The target is the cyanophage baseplate Pam3 plug gp18 domain-containing protein from unclassified Caudoviricetes, possibly a single domain of it.

Target sequence: MQLVQISAVPSQQFSIPLGGNNYDIKLYSIDGAMAYDLDINSQRLDNNGVWLISGFKMFNDVPLLVYRSQEVNGNLLLQISEDEIPDYTRFGLSQFLYYLTASEAEAYRTVTDL

Starting antibody Fv, numbered sequentially along each chain: VH: DVQLQESGPSLVKPSQTLSLTCSVTGDSKRYRGWSWIRKFPGNRLEYMGYVKNDGSTNYNPSLKSRISITRDTSKNQYYLDLNSVTTEDTATYYCANYGYSYWGQGTLVTVSA VL: DIVLTQSPATLSVTPGNSVSLSCRASQSVYFFLHWYQQKSHESPRLLIKAATTRMSGIPSRFSGSGSGTDFTLSINSVETEDFGMYFCQQLLGFNRTFGGGTKLEIK

In silico complex, binder last:
Amino acid sequence: MQLVQISAVPSQQFSIPLGGNNYDIKLYSIDGAMAYDLDINSQRLDNNGVWLISGFKMFNDVPLLVYRSQEVNGNLLLQISEDEIPDYTRFGLSQFLYYLTASEAEAYRTVTDL
Amino acid sequence: DVQLQESGPSLVKPSQTLSLTCSVTGDSKRYRGWSWIRKFPGNRLEYMGYVKNDGSTNYNPSLKSRISITRDTSKNQYYLDLNSVTTEDTATYYCANYGYSYWGQGTLVTVSA
Amino acid sequence: DIVLTQSPATLSVTPGNSVSLSCRASQSVYFFLHWYQQKSHESPRLLIKAATTRMSGIPSRFSGSGSGTDFTLSINSVETEDFGMYFCQQLLGFNRTFGGGTKLEIK
Repeated sequence: MQLVQISAVPSQQFSIPLGGNNYDIKLYSIDGAMAYDLDINSQRLDNNGVWLISGFKMFNDVPLLVYRSQEVNGNLLLQISEDEIPDYTRFGLSQFLYYLTASEAEAYRTVTDL
Repeated sequence: DVQLQESGPSLVKPSQTLSLTCSVTGDSKRYRGWSWIRKFPGNRLEYMGYVKNDGSTNYNPSLKSRISITRDTSKNQYYLDLNSVTTEDTATYYCANYGYSYWGQGTLVTVSA
Repeated sequence: DIVLTQSPATLSVTPGNSVSLSCRASQSVYFFLHWYQQKSHESPRLLIKAATTRMSGIPSRFSGSGSGTDFTLSINSVETEDFGMYFCQQLLGFNRTFGGGTKLEIK
């Protein structure tokens, strides 16, 4: 798993190459909850500017890439080591964003299955 | 919760295809997929493969040339086919869910002439 | 294949004493490791998922620890129903290999 550096701020946007793909990521706070937008390889340019994922809430143990057809590119997971919900003030302390390869995402789905 | 039960022949001749069925009862739609595992004499466990509800599969690379795992979701049945068996395929065969939290009782399959 | 080496192969213990079972991976599997108990004539029972998370209904005397390549299953105050085989399994590889097992038996 690869650490994606994120800042302890209420809103951030960045682009990062992960697993041979370019990820565009927005992380932002709404009403005390964390939300995100996600696009891969600028797919929004062929979709009237619409990001692949927009306005989704972050949840414990739920990887950010929710569309299975896009998981071939791996996935992103906010790993939380305490009894917390996603919270930007905890980024870099007890909450760390990781990139998972496709095989690591599959292993994660196995260990979190019922 | 779910319950799993293996069924099929207990004796298969070398070179034949071993075919087993995993029958799933209970709330099976909550679970992502179904796996096959076998236990050889001498307490050695071997992962065989899985099929997920979306139809995707993964197979143990050592078995990939002769294994097929398929599903009939309308019957909640999941099938193992192992081609060209030898006496070394003698084992107790288990089905389990994708997360390995539920297992069938196992069925002993003997491969002998 | 990722090889899992379990030690010891056999562990003799008097009920009431505590034991630790080892599982070592040939390469890092992070936390993608399960622990199982299998008693004679029974199916494997998942005890610990993801290296450390005890499954519902598993007694608190069982605990898992470790990450990466070195993993431990601990049983505090072994009870008579705990005797049997214990296996680890890694979920990272395409072949989701099991360890060779540790037999826990009465001393």

All structures and binding outcomes here are computed, and none has been tested by experiment.

After VL H34Q, the binder is predicted to bind more tightly. VL H34 packs against target V111, whereas the glutamine only grazes it. The new contacts appear on the other chain, where VH R32 hydrogen-bonds to target T112 and D113, and VH N97 to D113. The benefit may therefore be indirect, through a better seating of the target's C-terminal tail. This variant becomes the running best.

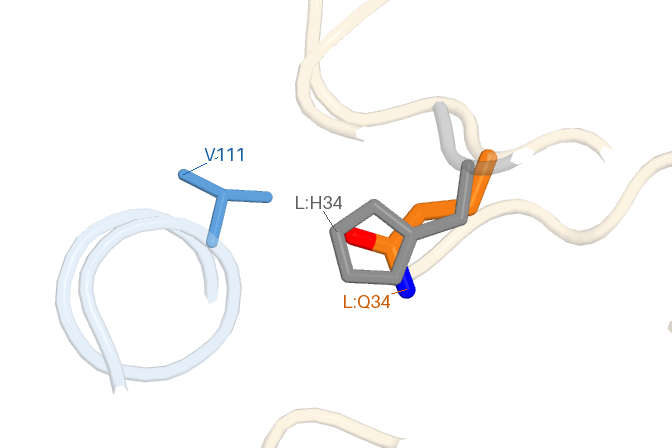
VL H34Q beside target V111, with the old side chain gray, the new one orange and target residues blue. These views use one predicted model apiece and draw its polar contacts as dashes; only those that persist from model to model count as bonds in the text.

With VH Y50D introduced, predicted affinity falls sharply. VH Y50 both packs against target E106 and hydrogen-bonds to it, and the variant has no reliable bound structure. Aspartate removes the ring and brings a negative charge toward a glutamate, which plausibly explains the loss. The tyrosine stays.

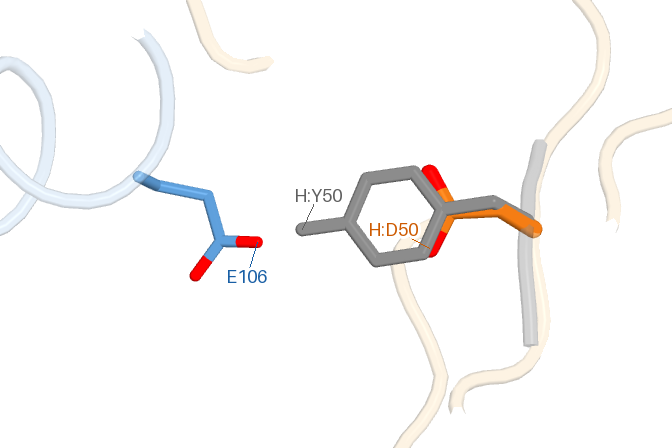
VH Y50D near target E106, with the variant laid onto the earlier design's pose.

Adding VH Y31F + VL F32D is expected to make binding much weaker. VH Y31 rests on target L114, and VL F32 covers a largely nonpolar patch formed by target M1, E104, A107, Y108 and V111. The variant cannot be placed with confidence. A carboxylate on that patch seems more disruptive than a missing hydroxyl, although the two changes are not tested separately. Both are dropped.

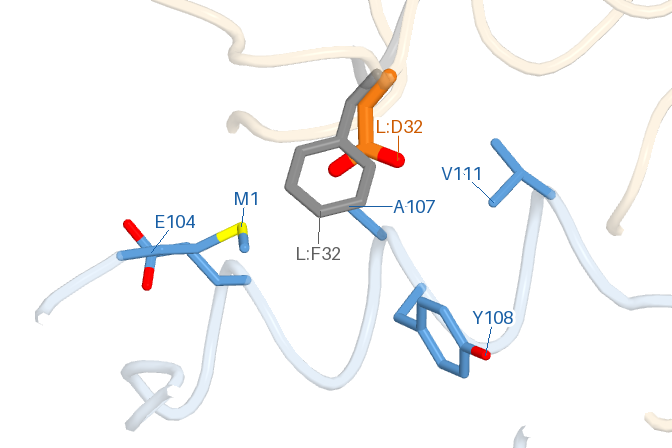
VL F32D among target M1, E104, A107, Y108 and V111, overlaid on the earlier design's pose.

The predicted affinity of the VH S56Y + VL A50L variant comes out far behind that of the running best. VH S56 has no persistent contact with the target, while the small VL A50 sits against target V111. No dependable complex emerges. Leucine may crowd the valine, but the added tyrosine could also contribute, and neither is kept.

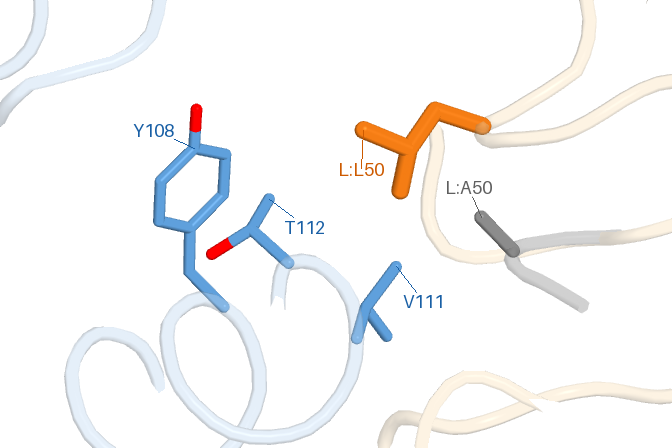
VL A50L with target Y108, V111 and T112.

The VH Y98F + VL L91D variant is predicted to bind far less tightly than the running best. VH Y98 hydrogen-bonds to target E106 and T110 and packs against R109, T110 and D113. VL L91 also lies against target T110. The variant's binding mode is unresolved, so its contacts cannot separate the two changes. One possible cost is burying an aspartate where leucine offered a nonpolar surface. The pair is discarded.

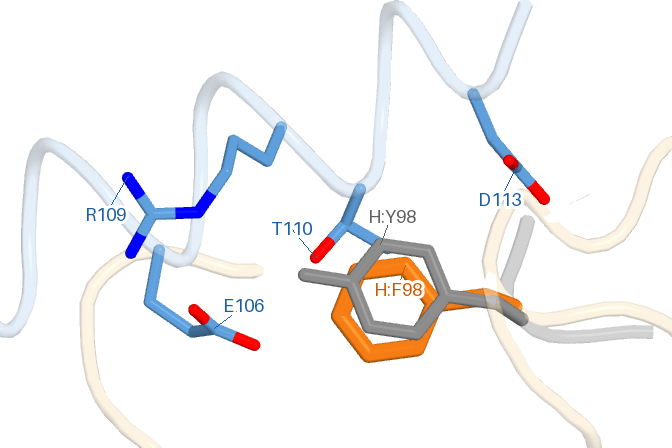
VH Y98F with target E106, R109, T110 and D113.

VH G99T against the running best gives a large predicted advantage to the running best. The backbone of VH G99 hydrogen-bonds to target D113, and with threonine the model finds no convincing arrangement. A branched side chain may be hard to accommodate while the loop makes this close backbone contact. Glycine is retained.

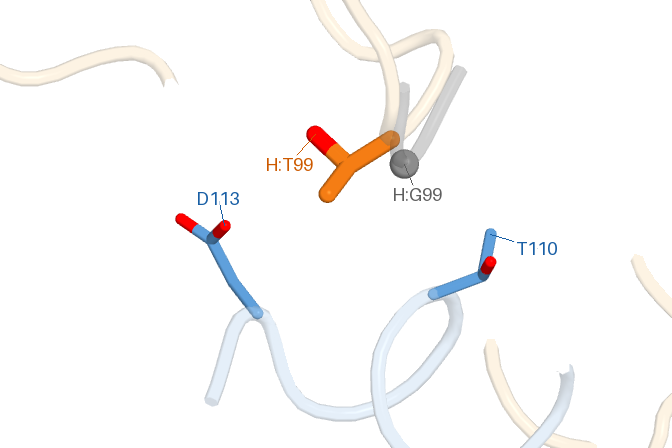
VH G99T with target T110 and D113.

After VH K52R + VL F94W, the binder is expected to bind more tightly. The arginine preserves the lysine's salt bridge to target E106 and packs against target R68 despite their like charges. VL F94 has no consistent contact, but the larger tryptophan reaches target A102, S103 and E106. VL L91 also picks up target A107, and VL K49 hydrogen-bonds to the backbone of target V111. Broader coverage of the helix probably helps, though neither change can be credited alone. Both are carried forward.

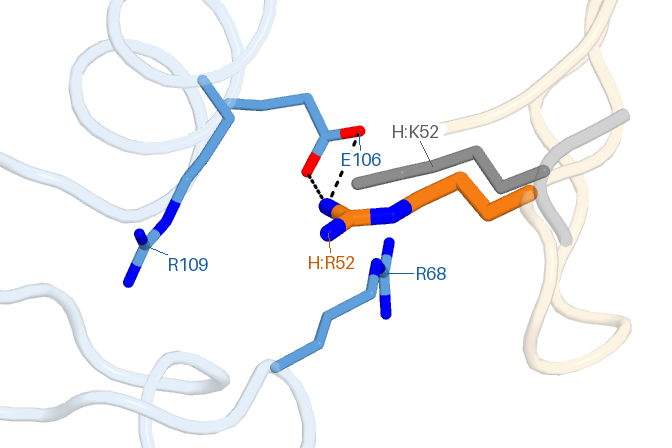
VH K52R with target R68, E106 and R109.

With VH R52D + VH Y100H introduced, predicted affinity drops steeply. The first change replaces the salt-bridge partner of target E106 with a like charge. The second puts a smaller, more polar ring where VH Y100 packs against target T110. No trustworthy complex is obtained. Repulsion from E106 is a reasonable suspect, but the histidine's share is unknown. The running best stands.

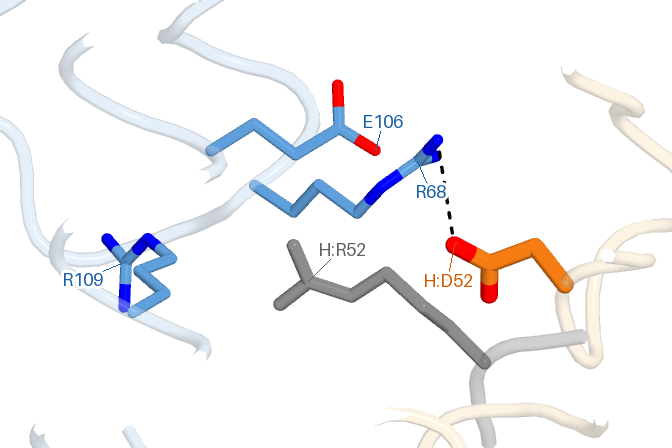
VH R52D with target R68, E106 and R109.

Adding VH Y98L + VL F31E greatly weakens the computed binding. The leucine loses the tyrosine's hydrogen bonds and broad packing, and only brushes target R68, E106 and T110. The glutamate gives up the contacts of VL F31 with target M1 and Y108 and scarcely reaches Q79. VH R30 and VH Y31 also leave target L114. Removing two well-packed aromatic rings probably accounts for the decline, and both changes are rejected.

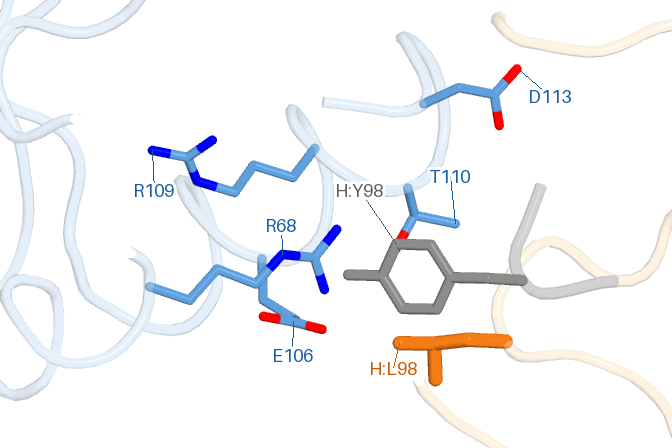
VH Y98L with target R68, E106, R109, T110 and D113.

The predicted affinity of the VH Y98F + VL Y30W variant comes out ahead. VH F98 loses the hydrogen bonds to target E106 and T110 but still packs against E106, R109, T110 and D113. VL W30 likewise loses a hydrogen bond to the backbone of target M1 while staying against that residue. The contacts do not explain the gain. They do suggest that the VH 98 hydroxyl is dispensable, which points toward VL L91D in the earlier pairing with VH Y98F. This variant becomes the running best.

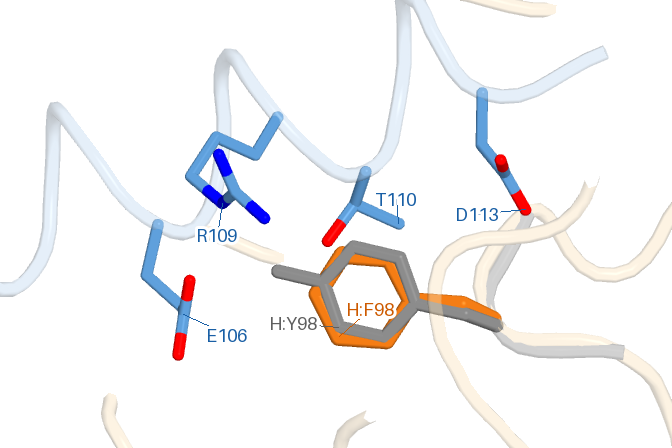
VH Y98F with target E106, R109, T110 and D113.

The VH G99T variant of this design is expected to bind much less tightly than the running best. Threonine packs against target D113 in place of the glycine's backbone hydrogen bond. VH R32 gives up a hydrogen bond to the backbone of target R109 and engages L114, which VH R30 and VH Y31 no longer touch. The tail appears to be rearranged at a net cost, and the change is not kept.

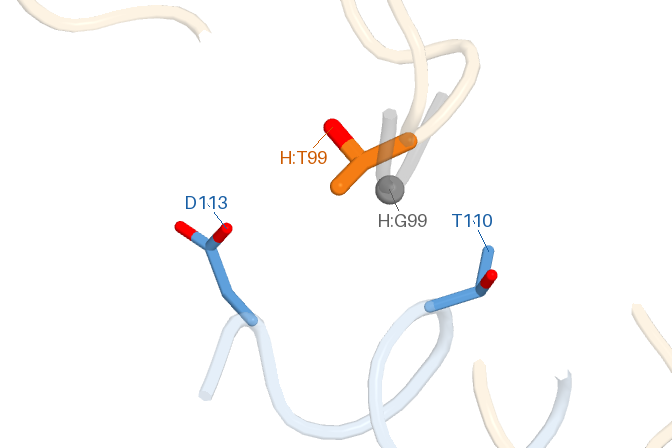
VH G99T with target T110 and D113.

VH G99T + VH S101A against the running best again gives the running best a wide predicted advantage. Threonine makes the same trade at target D113, and alanine removes the hydrogen bond from VH S101 to the backbone of target L114. VH R30 and VH Y31 again lose L114. The smaller residue does not compensate for the threonine, so both changes are dropped.

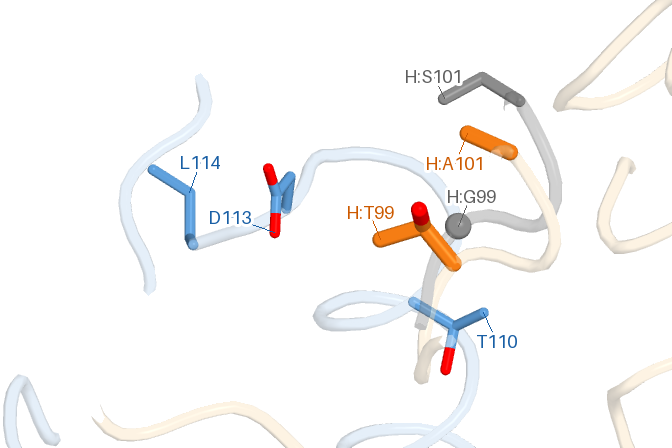
VH G99T + VH S101A with target T110, D113 and L114.

After VH R32W + VL F32M, the binder is predicted to bind far more loosely. VH R32 forms hydrogen bonds to target R109, T112 and D113 that tryptophan is unlikely to reproduce. Methionine keeps VL 32 nonpolar but lacks the flat ring that spans target M1, E104, A107, Y108 and V111. The variant has no credible docked structure, and either loss could be responsible. Neither change is adopted.

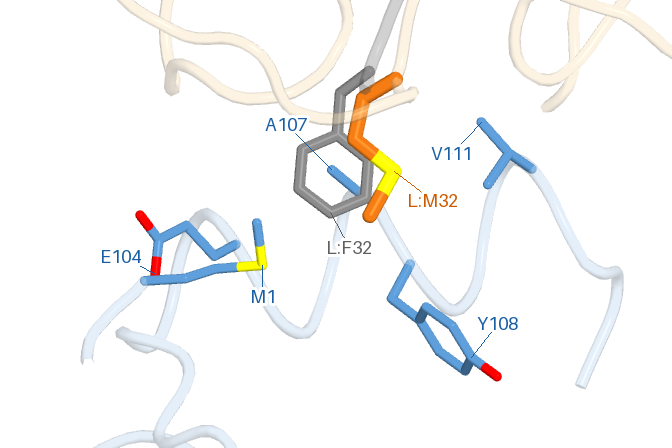
VL F32M with target M1, E104, A107, Y108 and V111.

With VL L92Y introduced, predicted affinity falls. Tyrosine keeps the leucine's backbone hydrogen bond to target S103 and its packing on E104, and adds a hydrogen bond to E104. VL W30 also gains a contact with target Y98. These additions do not explain the decline, and they show that an extra hydrogen bond need not improve a design. Leucine remains.

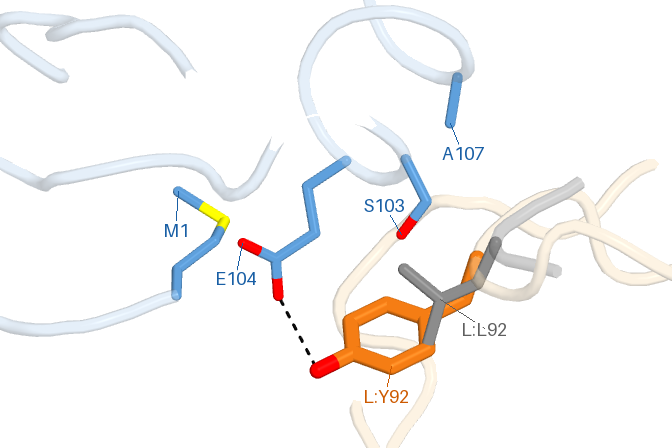
VL L92Y with target M1, S103, E104 and A107.

Adding VH Y31S + VL L92R is expected to make binding tighter. The arginine retains the contacts with target S103 and E104 and forms a salt bridge to E104, which neither leucine nor tyrosine can do. The serine no longer reaches target L114. VH R30 leaves L114 too, and VH R32 loses hydrogen bonds to the backbones of target R109 and T112. The charge pair may outweigh this looser hold on the tail, although the serine's effect is not isolated. Both changes are carried forward.

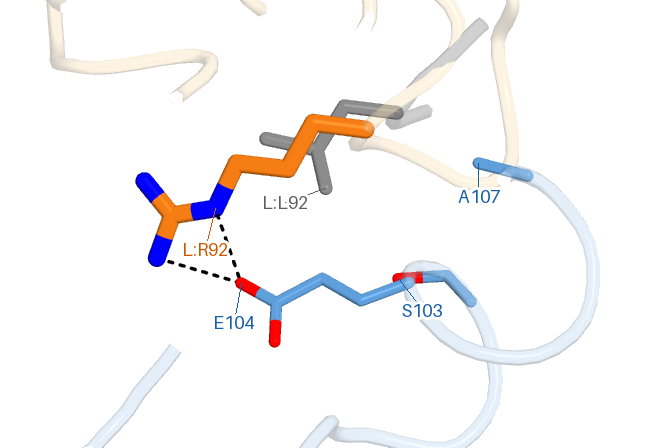
VL L92R with target S103, E104 and A107.

The predicted affinity of the VH G99T + VL G93S variant comes out ahead of the running best. By this point VH G99 has lost its hydrogen bond to target D113 and only skims T110. Threonine can thus pack against D113 without sacrificing that bond or the VH R30 and VH Y31 contacts with L114, which are already gone. This may be why a previously costly change is now tolerated. VL S93, like the glycine it replaces, makes only slight contact with target S103, and VL K49 loses its hydrogen bond to target V111. The gain cannot be assigned to either change, and the pair joins the running best.

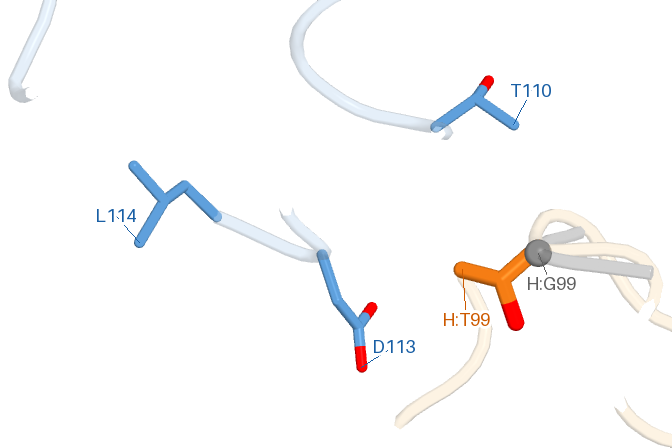
VH G99T with target T110, D113 and L114.

The VL R96H variant is predicted to bind far less tightly than the running best. VL R96 hydrogen-bonds to target T110 and the backbone of E106, whereas the shorter histidine makes no lasting contact. VH R32 replaces VH R52 against target R68, and VL L91 loses target A107. The arginine's reach seems to hold the helix in position, and it is retained.

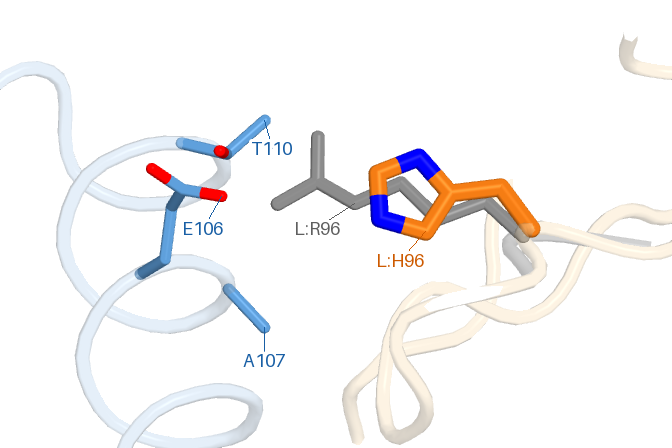
VL R96H with target E106, A107 and T110.

The best design overall is therefore the variant that introduced VH G99T + VL G93S. It carries VH Y31S + K52R + Y98F + G99T and VL Y30W + H34Q + L92R + G93S + F94W. Its interface is modelled with confidence, and it is predicted to bind far better than the starting design.

Final sequence: VH: DVQLQESGPSLVKPSQTLSLTCSVTGDSKRSRGWSWIRKFPGNRLEYMGYVRNDGSTNYNPSLKSRISITRDTSKNQYYLDLNSVTTEDTATYYCANFTYSYWGQGTLVTVSA VL: DIVLTQSPATLSVTPGNSVSLSCRASQSVWFFLQWYQQKSHESPRLLIKAATTRMSGIPSRFSGSGSGTDFTLSINSVETEDFGMYFCQQLRSWNRTFGGGTKLEIK

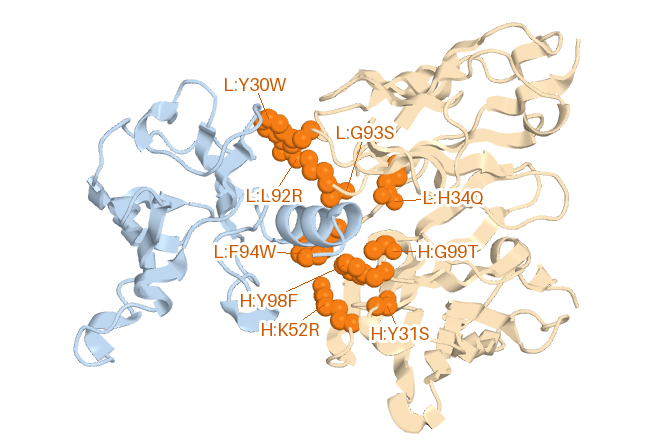
The final complex, with the target pale blue, the binder pale orange and side chains that differ from the start as orange spheres.

The predictions favor a binder that grips the target's C-terminal helix, from A102 to V111, together with the nearby M1. The helix's acidic residues suit long basic side chains, with VL R92 pairing with target E104 and VH R52 with target E106. VH Y50 also hydrogen-bonds to E106, and VL R96 ties the backbone of E106 to T110. An acidic residue has a place at the edge, where VH D54 pairs with target R68.

The remaining surface suits aromatic and nonpolar packing. VL W30, VL F31 and VL F32 meet target M1, with the phenylalanines extending over Y108. VL W94 covers target A102 and S103, while VH F98, VH Y100 and VL L91 surround target T110. The small VL A50 fits against target V111. Contacts with the tail at D113 and L114 are more adaptable, and threonine at VH 99 appears acceptable only in a design that has already lost the glycine's hydrogen bond there.

The predictions disfavor acidic residues facing target E106 or the nonpolar patches, histidine at VL 96 and tyrosine at VL 92. Variants that remove the rings at VH 98, VL 31 or VL 32, replace VH R32 or enlarge VL A50 also fare poorly, although each of those changes is tested only alongside another.